Client: The target is RNA polymerase subunit Rpo6 from Aeropyrum pernix: MKIGPPYLTKYERARIIGVRAFQLSIGAPPLVDPERAGSRNPLDIARYEVDNGILPVSIYRYLPGGGGQSLSLSRLVELAREILGSEYV

My starting design is an 89-residue minibinder: QLSILEILMEFALFTIREFFDGDDDDLDIDEEELEEMEAEAKEMIKKIDSKPLSPDEWVKIYDSIMNKVFSKPLKKHNKPPTKIKFDNQ

Backbone model:
Amino acid sequence: MKIGPPYLTKYERARIIGVRAFQLSIGAPPLVDPERAGSRNPLDIARYEVDNGILPVSIYRYLPGGGGQSLSLSRLVELAREILGSEYV
Amino acid sequence: QLSILEILMEFALFTIREFFDGDDDDLDIDEEELEEMEAEAKEMIKKIDSKPLSPDEWVKIYDSIMNKVFSKPLKKHNKPPTKIKFDNQ
């Protein structure tokens, strides 16, 4: 059973963008060419990576009382595009 | 040139603000709640000693701060708890 909606929630997006931008600022290499992202700013690069499902990131959603489900970022972005259309970020 | 703690502060506060920054018509934002969350994050970061930690260890510190700071708003909005984990390569 899948927990939560078939897309990245506002909370999940904010958390992933924030932590990724932090990683980039402390020396993590970008997964995209900054030229393709249109910016060398770590925050802009992070947004690009998250919104295009590029990061190798899992989101773990918990049930009350224990257990949960692990979902990949790329899968959630793919599902959102199938359900909400290709312009969903 | 920013220190690691200054970078941590910058992106912790960004994440809090991004969560509250919705549609222009989002009337659910509570300025008092936002200020309390920012103050809590600032207090937690002030207590951290700058140490030679790995990037992964700093990310765990970032996540710990976010988990603590967001615990009240998530309860208030009745959202399932979510954990974000970068996959090992």

How does it sit?

Consultant: The structures and binding effects here are all computed, not measured. The binder's first and third helices cover the target helix bearing Tyr11, Arg15 and Phe22. Binder residues 81 to 87 pair backbone to backbone with the target's stretch from Pro56 to Tyr62. This design is our reference until a variant improves on it.

Client: What does T82Y do? The binder's Thr82 rests against target Tyr11 and Glu12.

Consultant: It is predicted to diminish binding. The tyrosine meets target Arg61 instead, and binder Asp87 loses its backbone bond to target Pro56. The ring may be too bulky for the original spot.

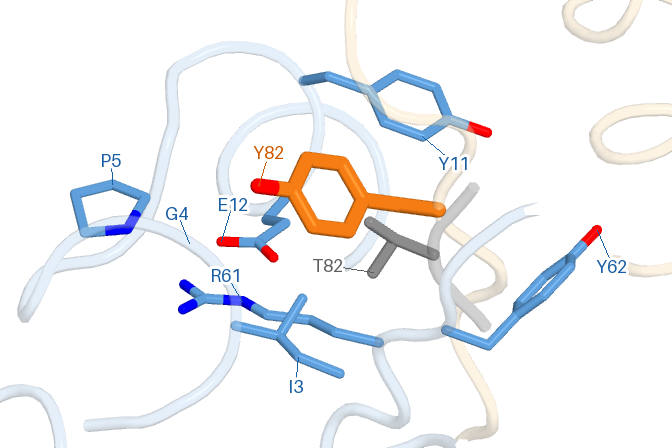
T82Y is shown near target Tyr11, Glu12 and Arg61, with the old side chain gray, the new one orange and target residues blue. Dashes in these pictures mark polar contacts in a single prediction; the text goes by what most predictions agree on, which may be fewer bonds.

Client: And D63L with K85H? Asp63 forms a salt bridge with target Arg15, while Lys85 pairs with the backbone of target Ser58.

Consultant: The pair is predicted to be harmless but no better, so the reference stays. Leucine trades the bridge for contact with target Val19, perhaps an even exchange. Histidine keeps the backbone bond.

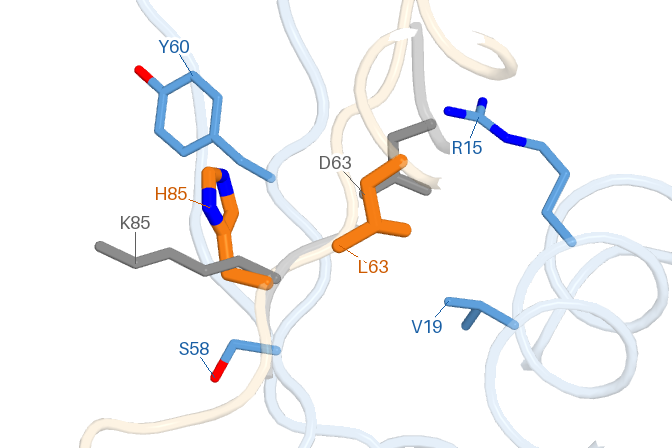
D63L and K85H appear with target Arg15, Val19, Ser58 and Tyr60.

Client: What about W58V and K83L? Trp58 touches target Phe22, and Lys83 lies along target Tyr60 and Tyr62.

Consultant: That is a large predicted loss. Both new residues keep those partners, but binder Ile4 and Tyr62 lose contact with target Phe22. Valine may be too small to support that cluster, though the changes aren't separated.

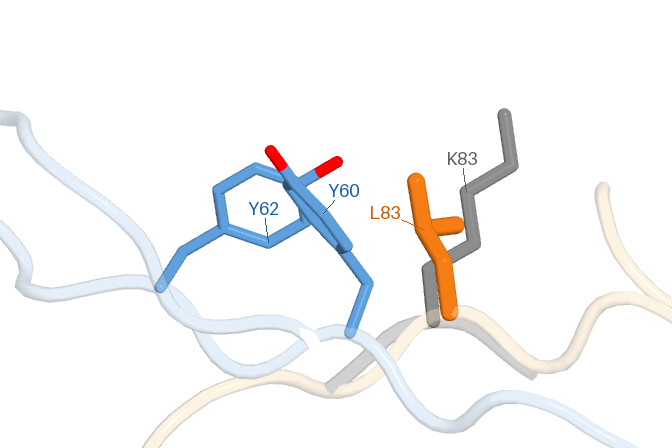
K83L is shown beside target Tyr60 and Tyr62.

Client: Suppose D63E lengthens the acid that bridges to target Arg15?

Consultant: Predicted binding is about unchanged. Glutamate keeps the bridge and reaches target Val19, but binder Tyr62 loses its hydrogen bond to that valine, possibly offsetting the new contact.

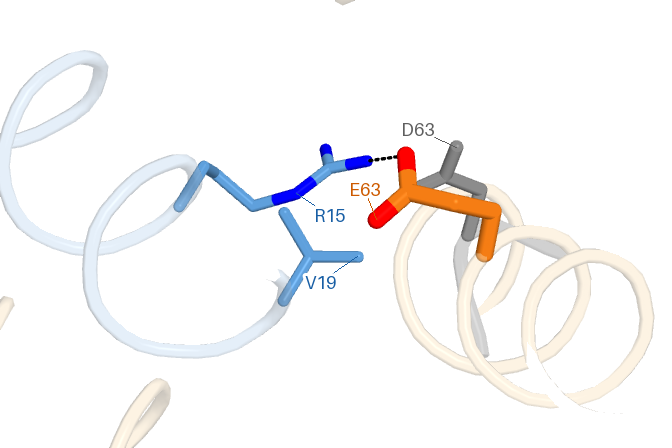
D63E appears with target Arg15 and Val19.

Client: How do F70H and K85R fare? Phe70 leans on target Tyr11, and Lys85 pairs with target Ser58.

Consultant: They come out far behind in the prediction. Arginine preserves the backbone bond, whereas histidine finds no stable contact. Lost aromatic packing is the likelier cause.

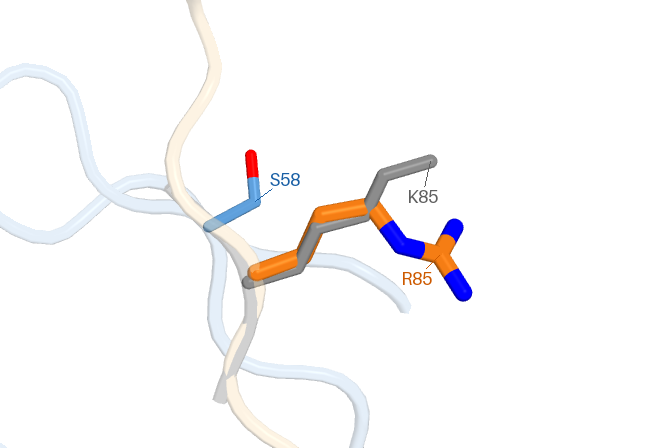
K85R is drawn next to target Ser58.

Client: And I4Q with F19Y? Ile4 touches target Phe22 and Ile26, and Phe19 touches target Tyr11.

Consultant: This variant is computed to be unfavorable. Tyrosine adds packing and a backbone hydrogen bond with target Lys10, but glutamine only grazes target Ile26. Losing the nonpolar contact may outweigh those additions.

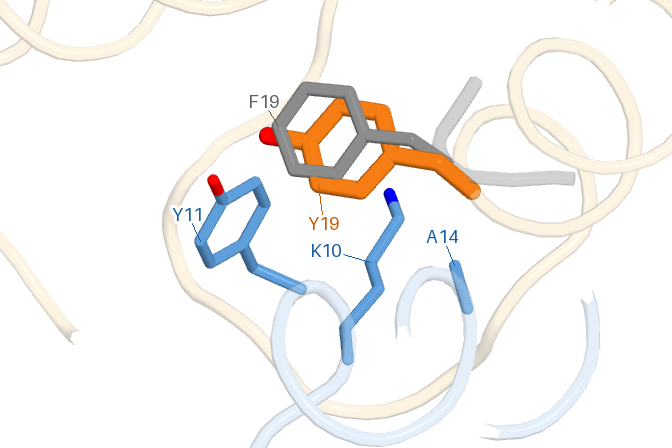
F19Y is shown with target Lys10, Tyr11 and Ala14.

Client: What happens with I7K? Ile7 also lies against target Phe22 and Ile26.

Consultant: It is predicted to boost binding and becomes the reference. Lysine rests against target Ser25 and hydrogen-bonds to its backbone, while binder Pro55 reaches target Ile26. The amine probably suits an exposed carbonyl near the end of the target helix.

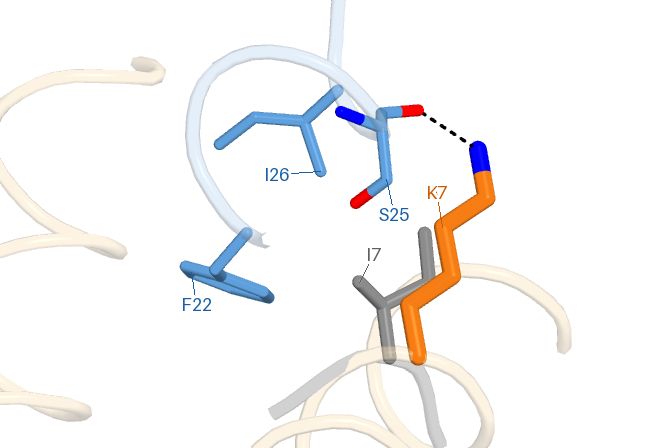
I7K appears beside target Phe22, Ser25 and Ile26.

Client: What about T82V and D87K? Thr82 touches target Tyr11 and Glu12, and Asp87 meets target Pro56, Val57 and Ser58.

Consultant: They come out level in the prediction and aren't kept. Valine, similar in shape to threonine, holds the same contacts. Lysine loses the hydrogen bond to target Ser58 but keeps the backbone bond to Pro56, which may matter more.

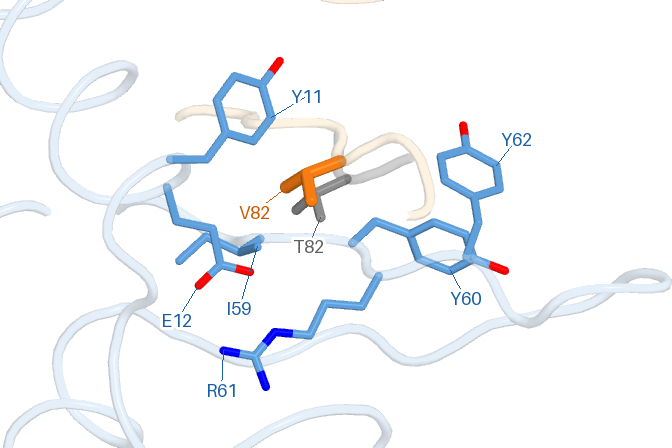
T82V is shown among target Tyr11, Glu12 and Ile59 through Tyr62.

Client: And W58K with N67M? Trp58 sits against target Phe22, and Asn67 hydrogen-bonds to target Arg15.

Consultant: Together they are predicted to be very harmful. Lysine reaches target Phe22 and Ile26, while methionine scarcely meets Arg15. A flexible chain may replace a broad ring poorly, and the missing hydrogen bond could also contribute.

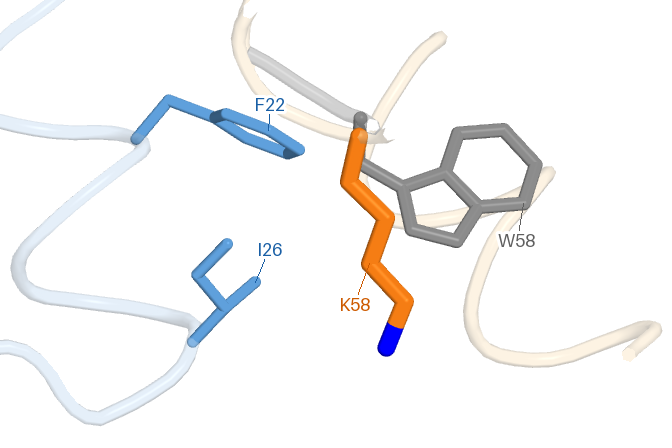
W58K is drawn with target Phe22 and Ile26.

Client: How does F70R do? Phe70 now contacts target Tyr11 and Arg15.

Consultant: It comes out behind in the prediction. Arginine keeps only the Tyr11 contact, and binder Glu18 loses its salt bridges. A positive charge probably sits less comfortably beside target Arg15 than a nonpolar ring does.

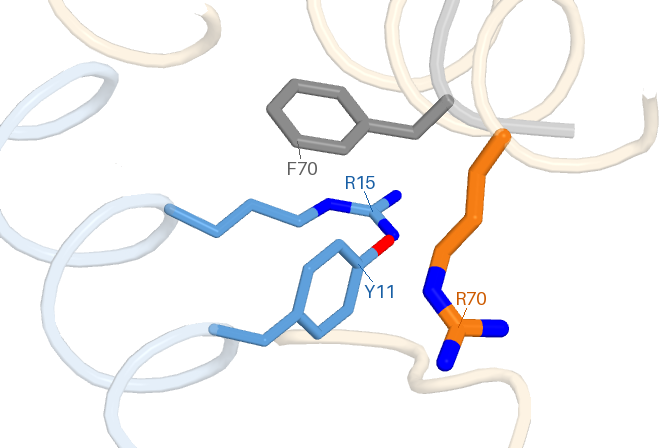
F70R appears near target Tyr11 and Arg15.

Client: What about F11D and N67S? Phe11 covers target Ala21, Phe22, Ser25 and Pro42, and Asn67 bonds to target Arg15.

Consultant: The predicted loss is large. The binder can't be placed reliably, so its new contacts are unknown. Burying a charge in that mostly nonpolar patch is a plausible cause, though serine may share the blame.

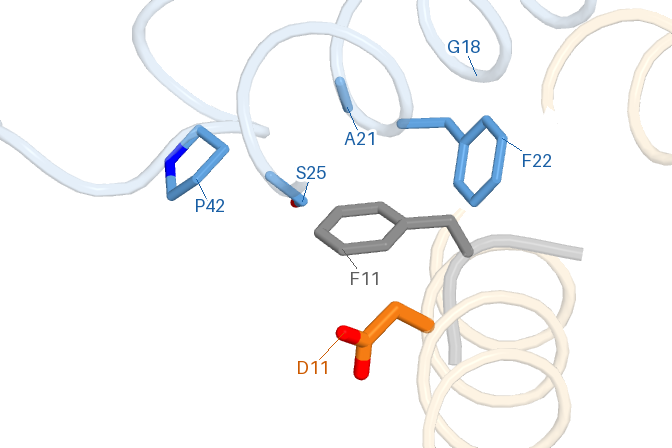
F11D is shown with target Ala21, Phe22, Ser25 and Pro42.

Client: And G22L with D28Q, in the binder's loop? Gly22 brushes target Lys10, and Asp28 forms a salt bridge with it.

Consultant: They are predicted to diminish binding. Leucine settles against that lysine, but glutamine has no lasting contact. The added packing seemingly can't replace the charge pair.

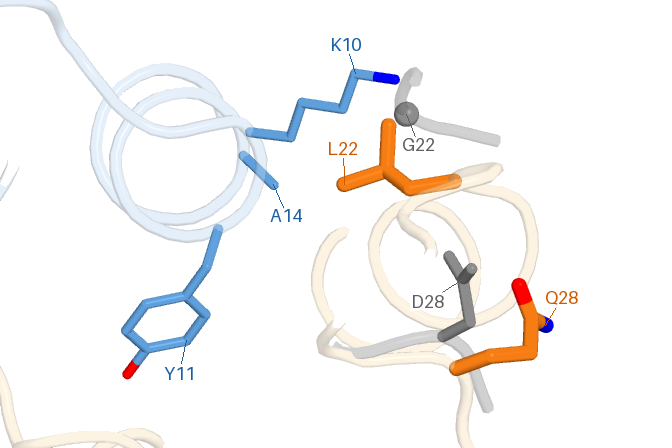
G22L and D28Q appear with target Lys10, Tyr11 and Ala14.

Client: What do Y62F and T82V do? Binder Tyr62 touches target Gly18, Val19 and Phe22, hydrogen-bonding to the Gly18 backbone. Thr82 still meets target Tyr11 and Glu12.

Consultant: The pair is computed to be favorable and becomes the reference. Both keep their packing, although the hydrogen bond goes. Shedding hydroxyls may make these side chains easier to bury. The earlier level result with T82V hints at Y62F as the source, but neither is tried alone.

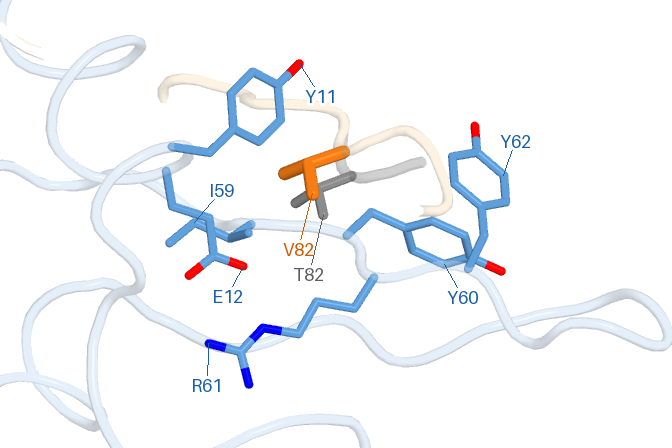
T82V is drawn near target Tyr11, Glu12 and Ile59 through Tyr62.

Client: How about F14H and L74Q? Phe14 contacts target Ile17, Leu43 and Arg47, and Leu74 contacts target Tyr11.

Consultant: That is a predicted loss. Histidine hydrogen-bonds to target Arg47 and retains Leu43 but leaves Ile17, while glutamine lets go of Tyr11. Both give up nonpolar packing, so either could be responsible.

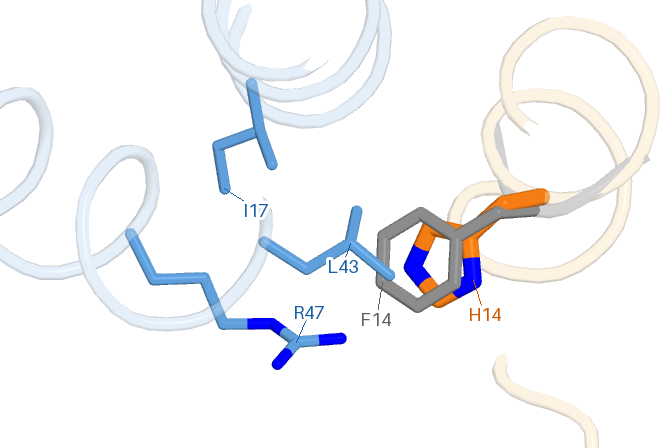
F14H is shown with target Ile17, Leu43 and Arg47.

Client: And F14Y at that same site, with L27E? Leu27 makes a backbone hydrogen bond with target Lys10.

Consultant: This variant is predicted to be harmful. Tyrosine touches target Ile17, Gly18 and Leu43 but no longer Arg47. Glutamate hardly reaches target Lys10, and binder Asp24 loses its bond there, so a disturbed loop may contribute.

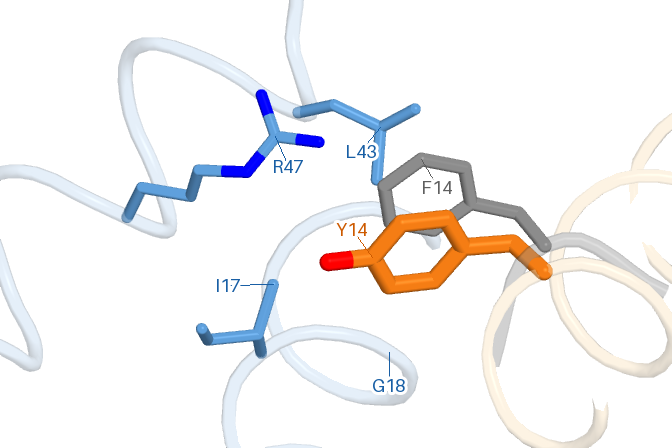
F14Y appears among target Ile17, Gly18, Leu43 and Arg47.

Client: What about M66Q with D87K? Met66 lies against target Arg15, and Asp87 bonds to target Pro56 and Ser58.

Consultant: They are computed to be neutral and aren't kept. Glutamine maintains the Arg15 contact, and lysine again holds Pro56 without Ser58, suggesting that the Ser58 bond is dispensable.

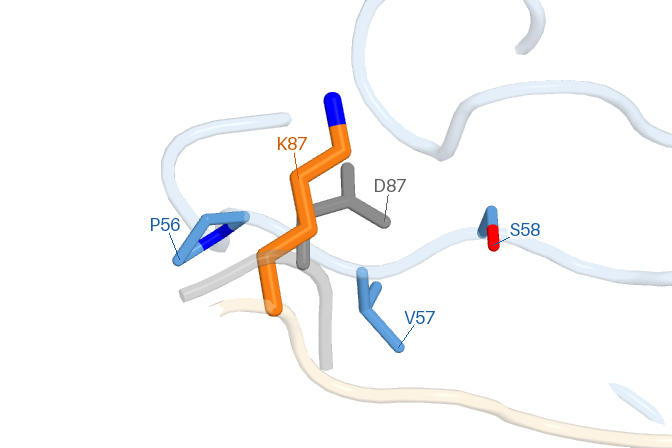
D87K is drawn beside target Pro56, Val57 and Ser58.

Client: And E18L with P81L? Glu18 forms salt bridges with target Arg13 and Arg47 and touches Ala14. Pro81 rests on target Tyr62.

Consultant: They come out ahead in the prediction and are carried forward. Binder Leu18 gives up the bridges and lies against target Ala14 and Ile17. Binder Leu81 pairs with the backbone of target Tyr62, and neighboring Pro80 reaches target Ile3 and Leu63. Added nonpolar packing, better strand pairing or both could explain it.

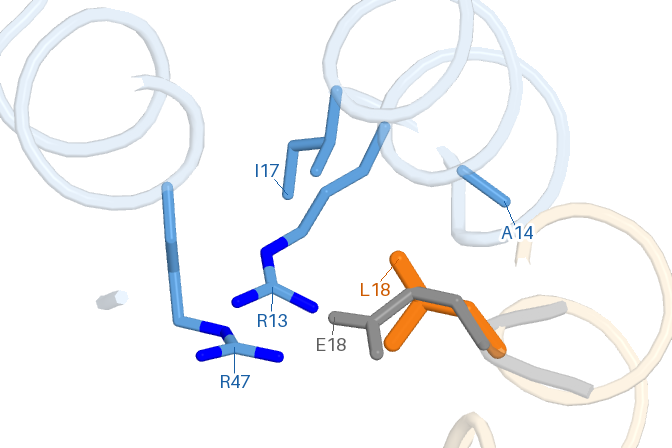
E18L is shown with target Arg13, Ala14, Ile17 and Arg47.

Client: How do D24G and K85H fare? Asp24 touches target Lys10, and Lys85 pairs with target Ser58.

Consultant: Predicted binding holds about steady, so the reference stays. Histidine keeps the backbone bond. Glycine only skims target Lys10, but binder Asp26 bonds to the target backbone at Lys10 and Tyr11, perhaps compensating.

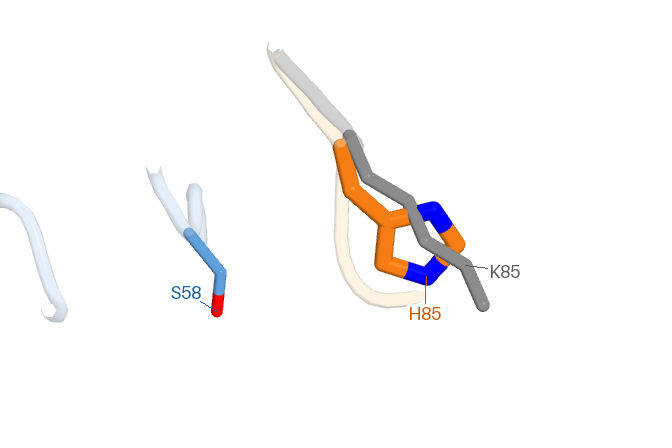
K85H appears next to target Ser58.

Client: Which design is best overall?

Consultant: The one carrying I7K, E18L, Y62F, P81L and T82V, which has a confidently modelled interface and comes out far ahead of the start in the prediction: QLSILEKLMEFALFTIRLFFDGDDDDLDIDEEELEEMEAEAKEMIKKIDSKPLSPDEWVKIFDSIMNKVFSKPLKKHNKPLVKIKFDNQ

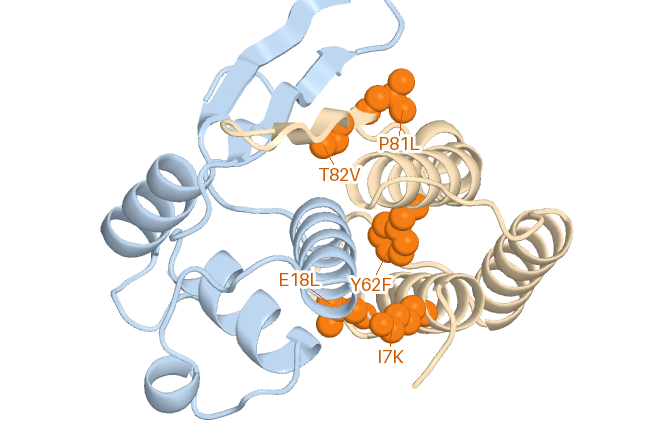
The whole final complex shows the target in pale blue and the binder in pale orange, with side chains that differ from the start as orange spheres.

Client: So what does this target want from a binder?

Consultant: The predictions favor nonpolar cover along the target helix, though paired changes leave many individual roles inferred. That means binder Ile4, Phe11, Trp58 and Phe62 around target Phe22, binder Phe14 and Leu18 over target Leu43, Ala14 and Ile17, and binder Phe70, Leu74 and a compact Val82 at target Tyr11.

They also favor selected polar contacts: binder Lys7 to the backbone of target Ser25, and probably binder Asp28 to target Lys10 and binder Asn67 to target Arg15. Backbone pairing runs from binder Leu81 to Asp87, and binder positions 63, 66, 85 and 87 appear to tolerate some variety.

Variants fare better in the predictions when they avoid a bulky ring at binder position 82, small or charged replacements at 11 and 58, polar ones at 4, 14, 70 and 74, and changes that loosen the loop around target Lys10.